# Side-chain changes in a minibinder against a Bacteroidota lipopolysaccharide-assembly protein

The site on this lipopolysaccharide-assembly protein from Bacteroidota mixes proline and tyrosine rings with amides and charges of both signs. A binder has to cover the nonpolar patches without stranding the polar groups, which give up water when buried. Every structure and outcome below is computed, and none comes from an experiment.

Target sequence: MGLSSCKVYSFKDVSIPPQVKSIHIGYIENRARLVNPQLAPQLNDKLRQKINQQASKLSQIQDPGADYDVSGSITDYNYTTSGISNQQAASNRLNVTVHIIFKNHLDPTGKTVAPADFEADVTRNFDFAASLSITDAEQQLLPTIVSNMTDEIFNKLFSNW

Starting binder: DPEKDEKIIEFNRRMDRQFMQMYRDLEEKNGGKPFDKKEFNRGMKELMKQYLKELKEFEKSLQ

A model of the two together, with the target as the first chain:
Amino acid sequence: MGLSSCKVYSFKDVSIPPQVKSIHIGYIENRARLVNPQLAPQLNDKLRQKINQQASKLSQIQDPGADYDVSGSITDYNYTTSGISNQQAASNRLNVTVHIIFKNHLDPTGKTVAPADFEADVTRNFDFAASLSITDAEQQLLPTIVSNMTDEIFNKLFSNW
Amino acid sequence: DPEKDEKIIEFNRRMDRQFMQMYRDLEEKNGGKPFDKKEFNRGMKELMKQYLKELKEFEKSLQ
Repeated sequence: MGLSSCKVYSFKDVSIPPQVKSIHIGYIENRARLVNPQLAPQLNDKLRQKINQQASKLSQIQDPGADYDVSGSITDYNYTTSGISNQQAASNRLNVTVHIIFKNHLDPTGKTVAPADFEADVTRNFDFAASLSITDAEQQLLPTIVSNMTDEIFNKLFSNW
Repeated sequence: DPEKDEKIIEFNRRMDRQFMQMYRDLEEKNGGKPFDKKEFNRGMKELMKQYLKELKEFEKSLQ
């Protein structure tokens, strides 16, 4: 316990070009066939919260004509076997993909105001014990899926153009 | 079975629209600001209850 134990933790806001004032976050809807219906609304809520907290200079507005415009969809949500022990499945894997479309309406090329327009897929996989039912696995994994997908989408948007 | 697949897709899209509409309603009420946690959780719970009821009925209709 040093003298800095009372230090105020500063927020790590991402670096955003000073010309950029607004962002629109479109609803990332489910386009996968077999998805937990809680995923899309929770993902959208968490992403909005993270942007509010860590890209706090951007005003979130409901106009797709905002300086930055984000849209996308959940495009894949599927299960595969990920581990085998004694010639039986020991673990299964949930694979989740979100497709993101980013538009920079101030400068689509990103040459003067970063970044350029882009599209990207964000894919993550989540292992669970094969003995666990799909329903129970989804219940256990949902917070982790939302948190990890939110972090990766945020990184795609703001951390490396 | 293509007909059954089409019905499943239509059901899922309808359910997803209901969750999306709840989200949109909260968004409008809060002016684009982060949601109240209790209000969002209540809306999710209510829709999940309705979804499970409709899912059971939908599964019967596929038999």

The binder presents two helices joined by a loop. Each design is built on the best one so far, the parent, and compared with it.

## M20H and G32T

With M20H and G32T together, predicted binding is reduced. In the first helix, His20 keeps methionine's contact with target Tyr27 and adds a hydrogen bond to target Glu29. In the loop, Thr32 touches target Asp63 but loses the backbone hydrogen bond that glycine makes to target Arg48. The binder also shifts, trading several contacts. Either change could be responsible, and the parent stays.

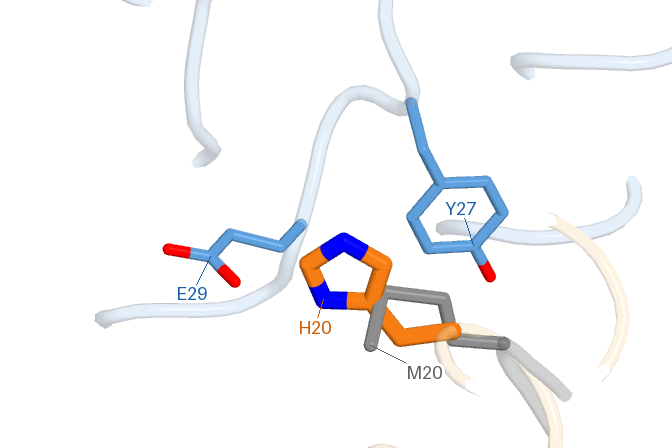
M20H beside target Tyr27 and Glu29, with the old side chain gray, the new one orange and target residues blue. Only one of the repeated predictions is pictured each time, with dashes for its possible hydrogen bonds; a bond that most other predictions lack is treated as absent in the text.

## Y23M

Y23M is expected to give a much weaker binder, and the model cannot place it reliably. The parent's Tyr23, in the first helix, lies against target Tyr27, Pro41, Asn44 and Asp45, and hydrogen bonds to Arg48 and the Asn44 backbone. Methionine offers neither a flat ring nor a hydroxyl, which probably explains the loss. Tyrosine is kept.

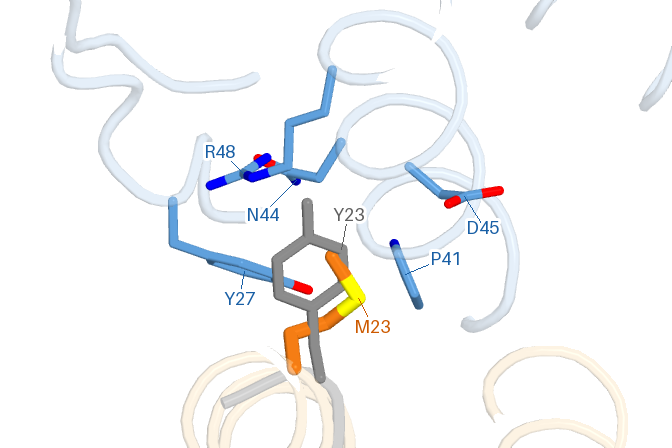
Y23M among target Tyr27, Pro41, Asn44, Asp45 and Arg48.

## F40M and M48H

The calculation strongly disfavors F40M with M48H, and no trustworthy binding mode emerges. In the parent's second helix, Phe40 covers target Pro41, Gln42 and Asp45, while Met48 rests against target Pro37 and Gln38. Losing a rigid ring or adding a polar one could each disturb this face, so both changes are dropped.

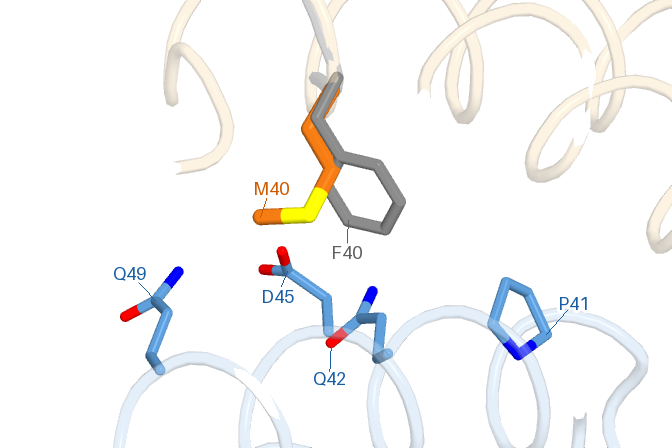
F40M laid onto the parent's pose, near target Pro41, Gln42, Asp45 and Gln49.

## M44R

M44R leaves predicted binding essentially unchanged. Met44, in the binder's second helix, contacts target Gln38 and Pro41. Arginine keeps the Pro41 contact and forms a salt bridge with target Asp45, but the binder shifts and its Tyr23 loses contact with that aspartate. The gains and losses appear to cancel, and methionine stays.

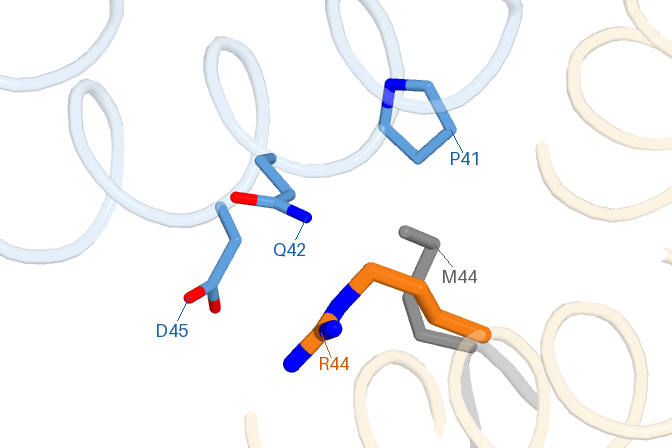
M44R near target Pro41, Gln42 and Asp45, with the old binder laid onto the new pose.

## M20N and F40N

Predicted affinity decreases sharply with M20N and F40N, leaving the binder's placement uncertain. Small amides replace the nonpolar side chains that cover target Tyr27 and the patch around target Pro41, and likely shield them poorly. This design is discarded too. Both designs that replace the binder's Phe40 fare badly, though neither isolates it.

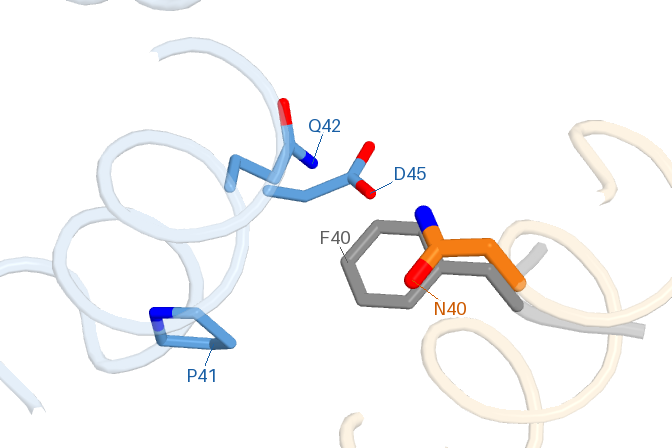
F40N laid onto the parent's pose, beside target Pro41, Gln42 and Asp45.

## F19Y and M20K

Combining F19Y with M20K greatly reduces predicted binding, and the complex cannot be modelled with confidence. The parent's Phe19, in the first helix, sits against target Pro37 and Pro41, where an added hydroxyl may lack room or a partner. Lys20 meanwhile brings a charge next to target Tyr27. This design alone cannot separate the two, and the parent is retained.

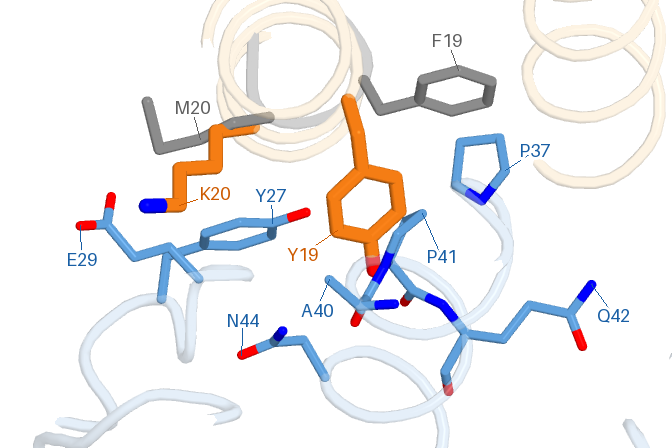
F19Y and M20K laid onto the parent's pose, with target Tyr27, Glu29, Pro37 and Pro41 among the residues drawn.

## D16T

For D16T, predicted affinity is about level with the parent's. Asp16, in the binder's first helix, hydrogen bonds to target Asn30, whereas threonine only grazes target Asn30, Val35 and Pro37. That hydrogen bond therefore seems dispensable, perhaps because water can replace it. Without a gain, aspartate stays.

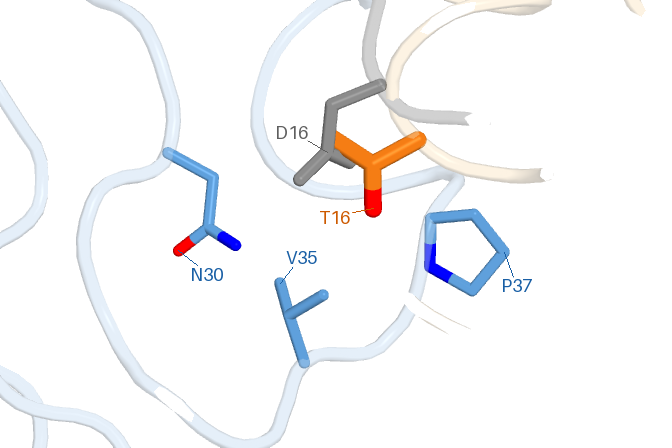
D16T next to target Asn30, Val35 and Pro37.

## M48N and Y51M

The pair M48N and Y51M is heavily disfavored by the calculation, with no dependable pose. In the parent, both second-helix residues touch target Pro37, and Met48 also meets target Gln38. A short amide and a flexible thioether plausibly cover the proline less well than methionine and an aromatic ring. Neither is carried forward.

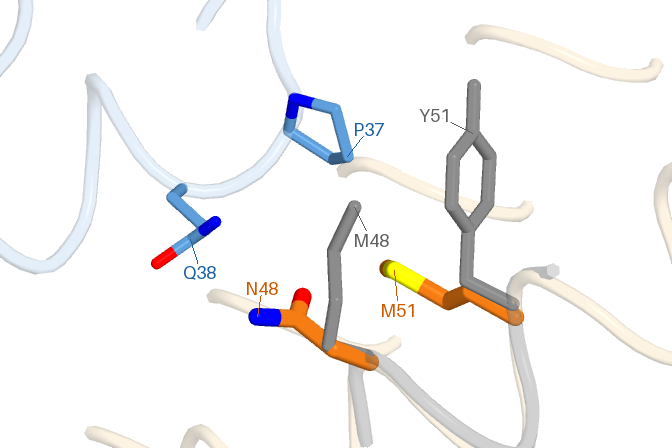
M48N and Y51M laid onto the parent's pose, by target Pro37 and Gln38.

## I9L and M20K

I9L with M20K improves predicted binding, and this design becomes the parent. Lys20 lies along target Tyr27, as methionine does, and adds a salt bridge to target Glu29. Earlier in the first helix, Ile9 only brushes target Arg33, and Leu9 has no consistent target contact. Since lysine is tolerated here, F19Y becomes the likelier culprit in the earlier pairing.

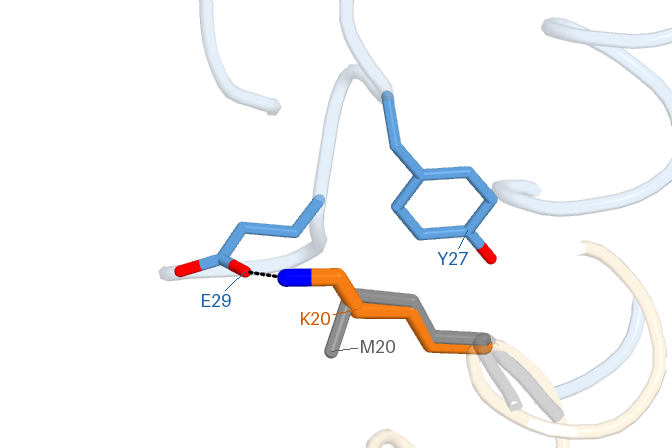
M20K beside target Tyr27 and Glu29.

## K20M

Reverting with K20M leaves predicted binding about where it is. Methionine keeps the contact with target Tyr27 and gives up the salt bridge to target Glu29, so that bridge seems to add little. This points toward I9L as a source of the preceding gain. Contacts do not explain it, though leucine generally suits helices better than isoleucine. The parent keeps Leu9 and Lys20.

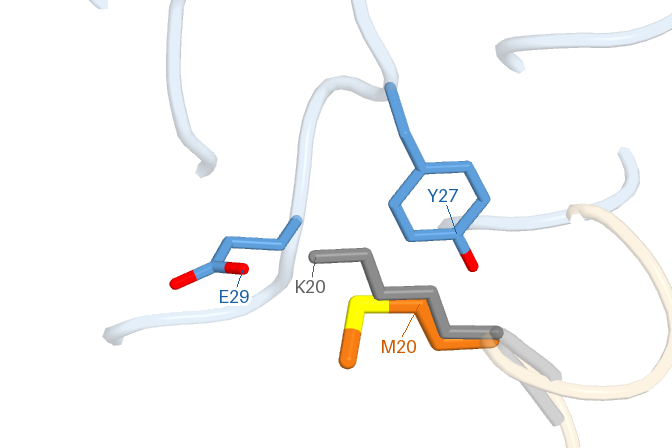
K20M beside target Tyr27 and Glu29.

## Y51N

With Y51N alone, predicted affinity decreases steeply and the binder has no well-defined position. The parent's Tyr51 rests against target Pro37. Aromatic faces pair well with proline rings, and asparagine is probably too short and polar to substitute. The result fits the earlier design containing Y51M, and tyrosine stays.

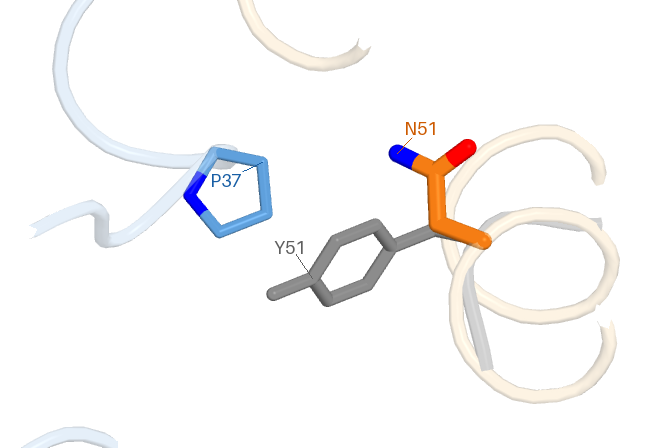
Y51N laid onto the parent's pose, next to target Pro37.

## E28Y and M48I

E28Y with M48I makes no clear difference to predicted binding. Position 28, in the binder's first helix, only skims target Gln62 with either side chain. Ile48 preserves methionine's contact with target Gln38, suggesting that another nonpolar residue can serve there. A few contacts come and go elsewhere, and the parent stands.

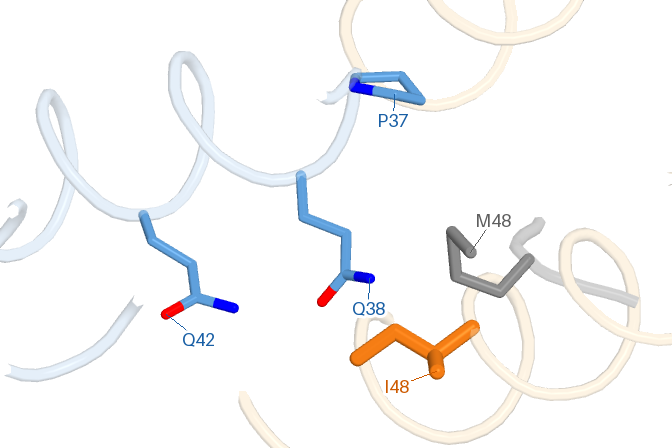
M48I near target Pro37, Gln38 and Gln42.

## M44A

The M44A design is expected to be a far weaker binder and is set aside. The parent's Met44 spans target Gln38, Pro41 and Gln42, while alanine makes no lasting contact with the target. Given that arginine is tolerated in an earlier parent, this position seems to need a side chain long enough to reach Pro41.

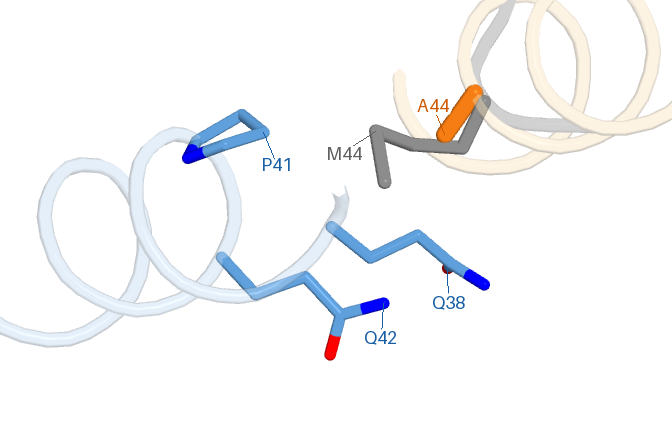
M44A facing target Gln38, Pro41 and Gln42.

## K37Q

Predicted affinity increases with K37Q, which joins the parent. Lys37, in the binder's second helix, has no persistent partner on the target, but glutamine hydrogen bonds to both target Asp45 and Gln49. Its amide can donate and accept, and the shorter side chain is cheaper to hold still, which may be why it outdoes a positive charge even near an aspartate.

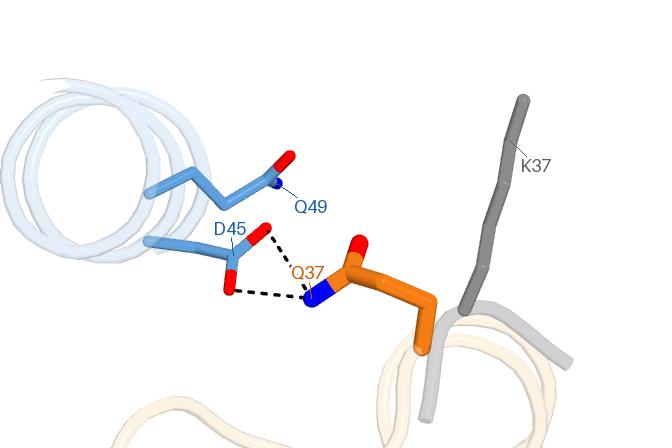
K37Q with target Asp45 and Gln49.

## D16I and E27Q

Together, D16I and E27Q reduce predicted binding by a large margin, so neither is kept. Ile16 trades the hydrogen bond to target Asn30 for nonpolar contacts with target Asn30, Val35 and Pro37. Further along the first helix, Gln27 still touches target Gln62 but loses glutamate's salt bridge to target Arg48. The binder shifts, and its Phe19 and Tyr23 each lose a proline contact. The tolerance of D16T casts suspicion on the missing charge at 27, but isoleucine's bulk could also be responsible.

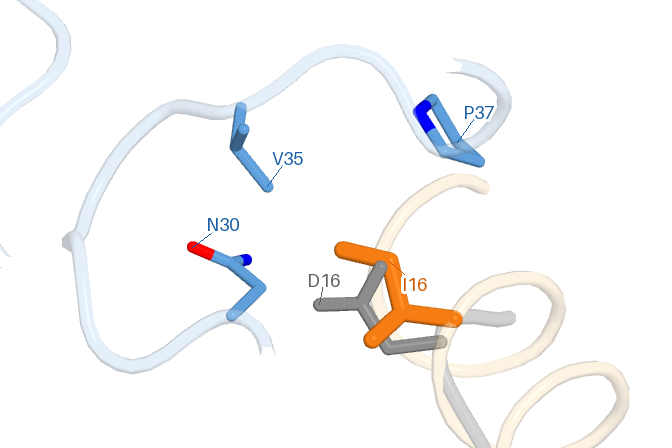
D16I against target Asn30, Val35 and Pro37.

## F35V

F35V is favored by the calculation and is carried forward. This loop position makes only glancing contact with target Asp45, before and after. The binder's neighboring Pro34 gains contact with target Arg48, while its Tyr23 loses a hydrogen bond to Arg48 and its contact with Pro41. The smaller side chain may let the loop settle differently, but the contacts give no clear explanation.

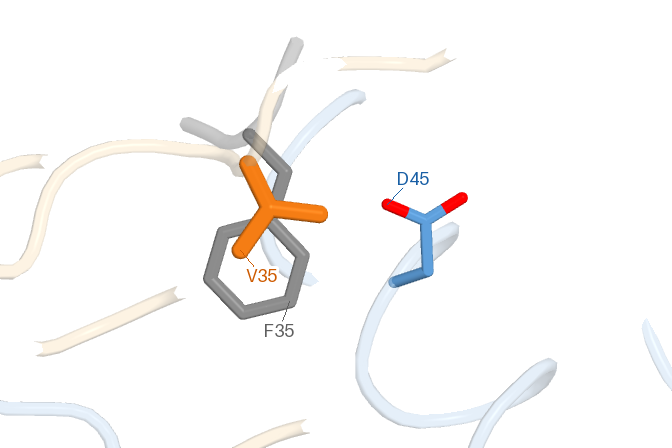
F35V near target Asp45.

## What this target wants from a binder

The best design carries I9L, M20K, F35V and K37Q. Its predicted binding is greatly improved over the start, and its interface is modelled with confidence.

Final binder: DPEKDEKILEFNRRMDRQFKQMYRDLEEKNGGKPVDQKEFNRGMKELMKQYLKELKEFEKSLQ

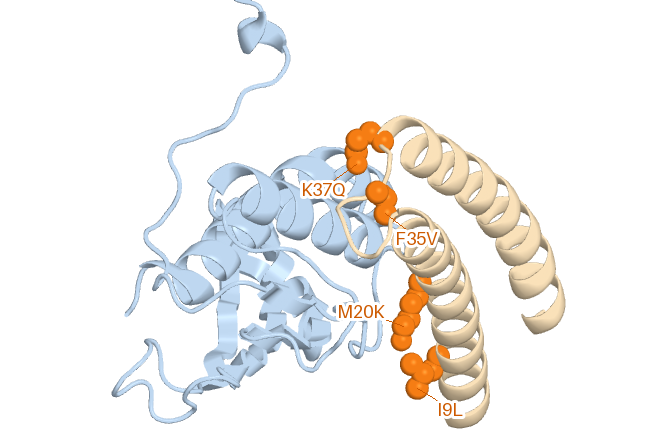
The final complex, with the target pale blue, the binder pale orange and side chains that differ from the start as orange spheres.

The predictions favor large side chains over target Pro37, Pro41 and their neighbors. Single changes support the binder's Tyr23, Tyr51 and a long residue at 44, either methionine or arginine. Paired changes suggest, less firmly, keeping Phe19, Phe40 and a nonpolar residue at 48.

Around that core, the calculation favors Gln37 hydrogen bonding to target Asp45 and Gln49, Val35 in the loop and, by inference, Leu9. Binder position 20 accepts lysine or methionine against target Tyr27, and position 16 accepts aspartate or threonine. Glu27 opposite target Arg48 looks worth preserving, although it is never changed alone.

The predictions argue against shortening the side chains that cover the prolines or replacing the aromatic rings there. They also give little reason to count on a salt bridge alone, since those from binder positions 20 and 44 bring no clear gain in predicted affinity.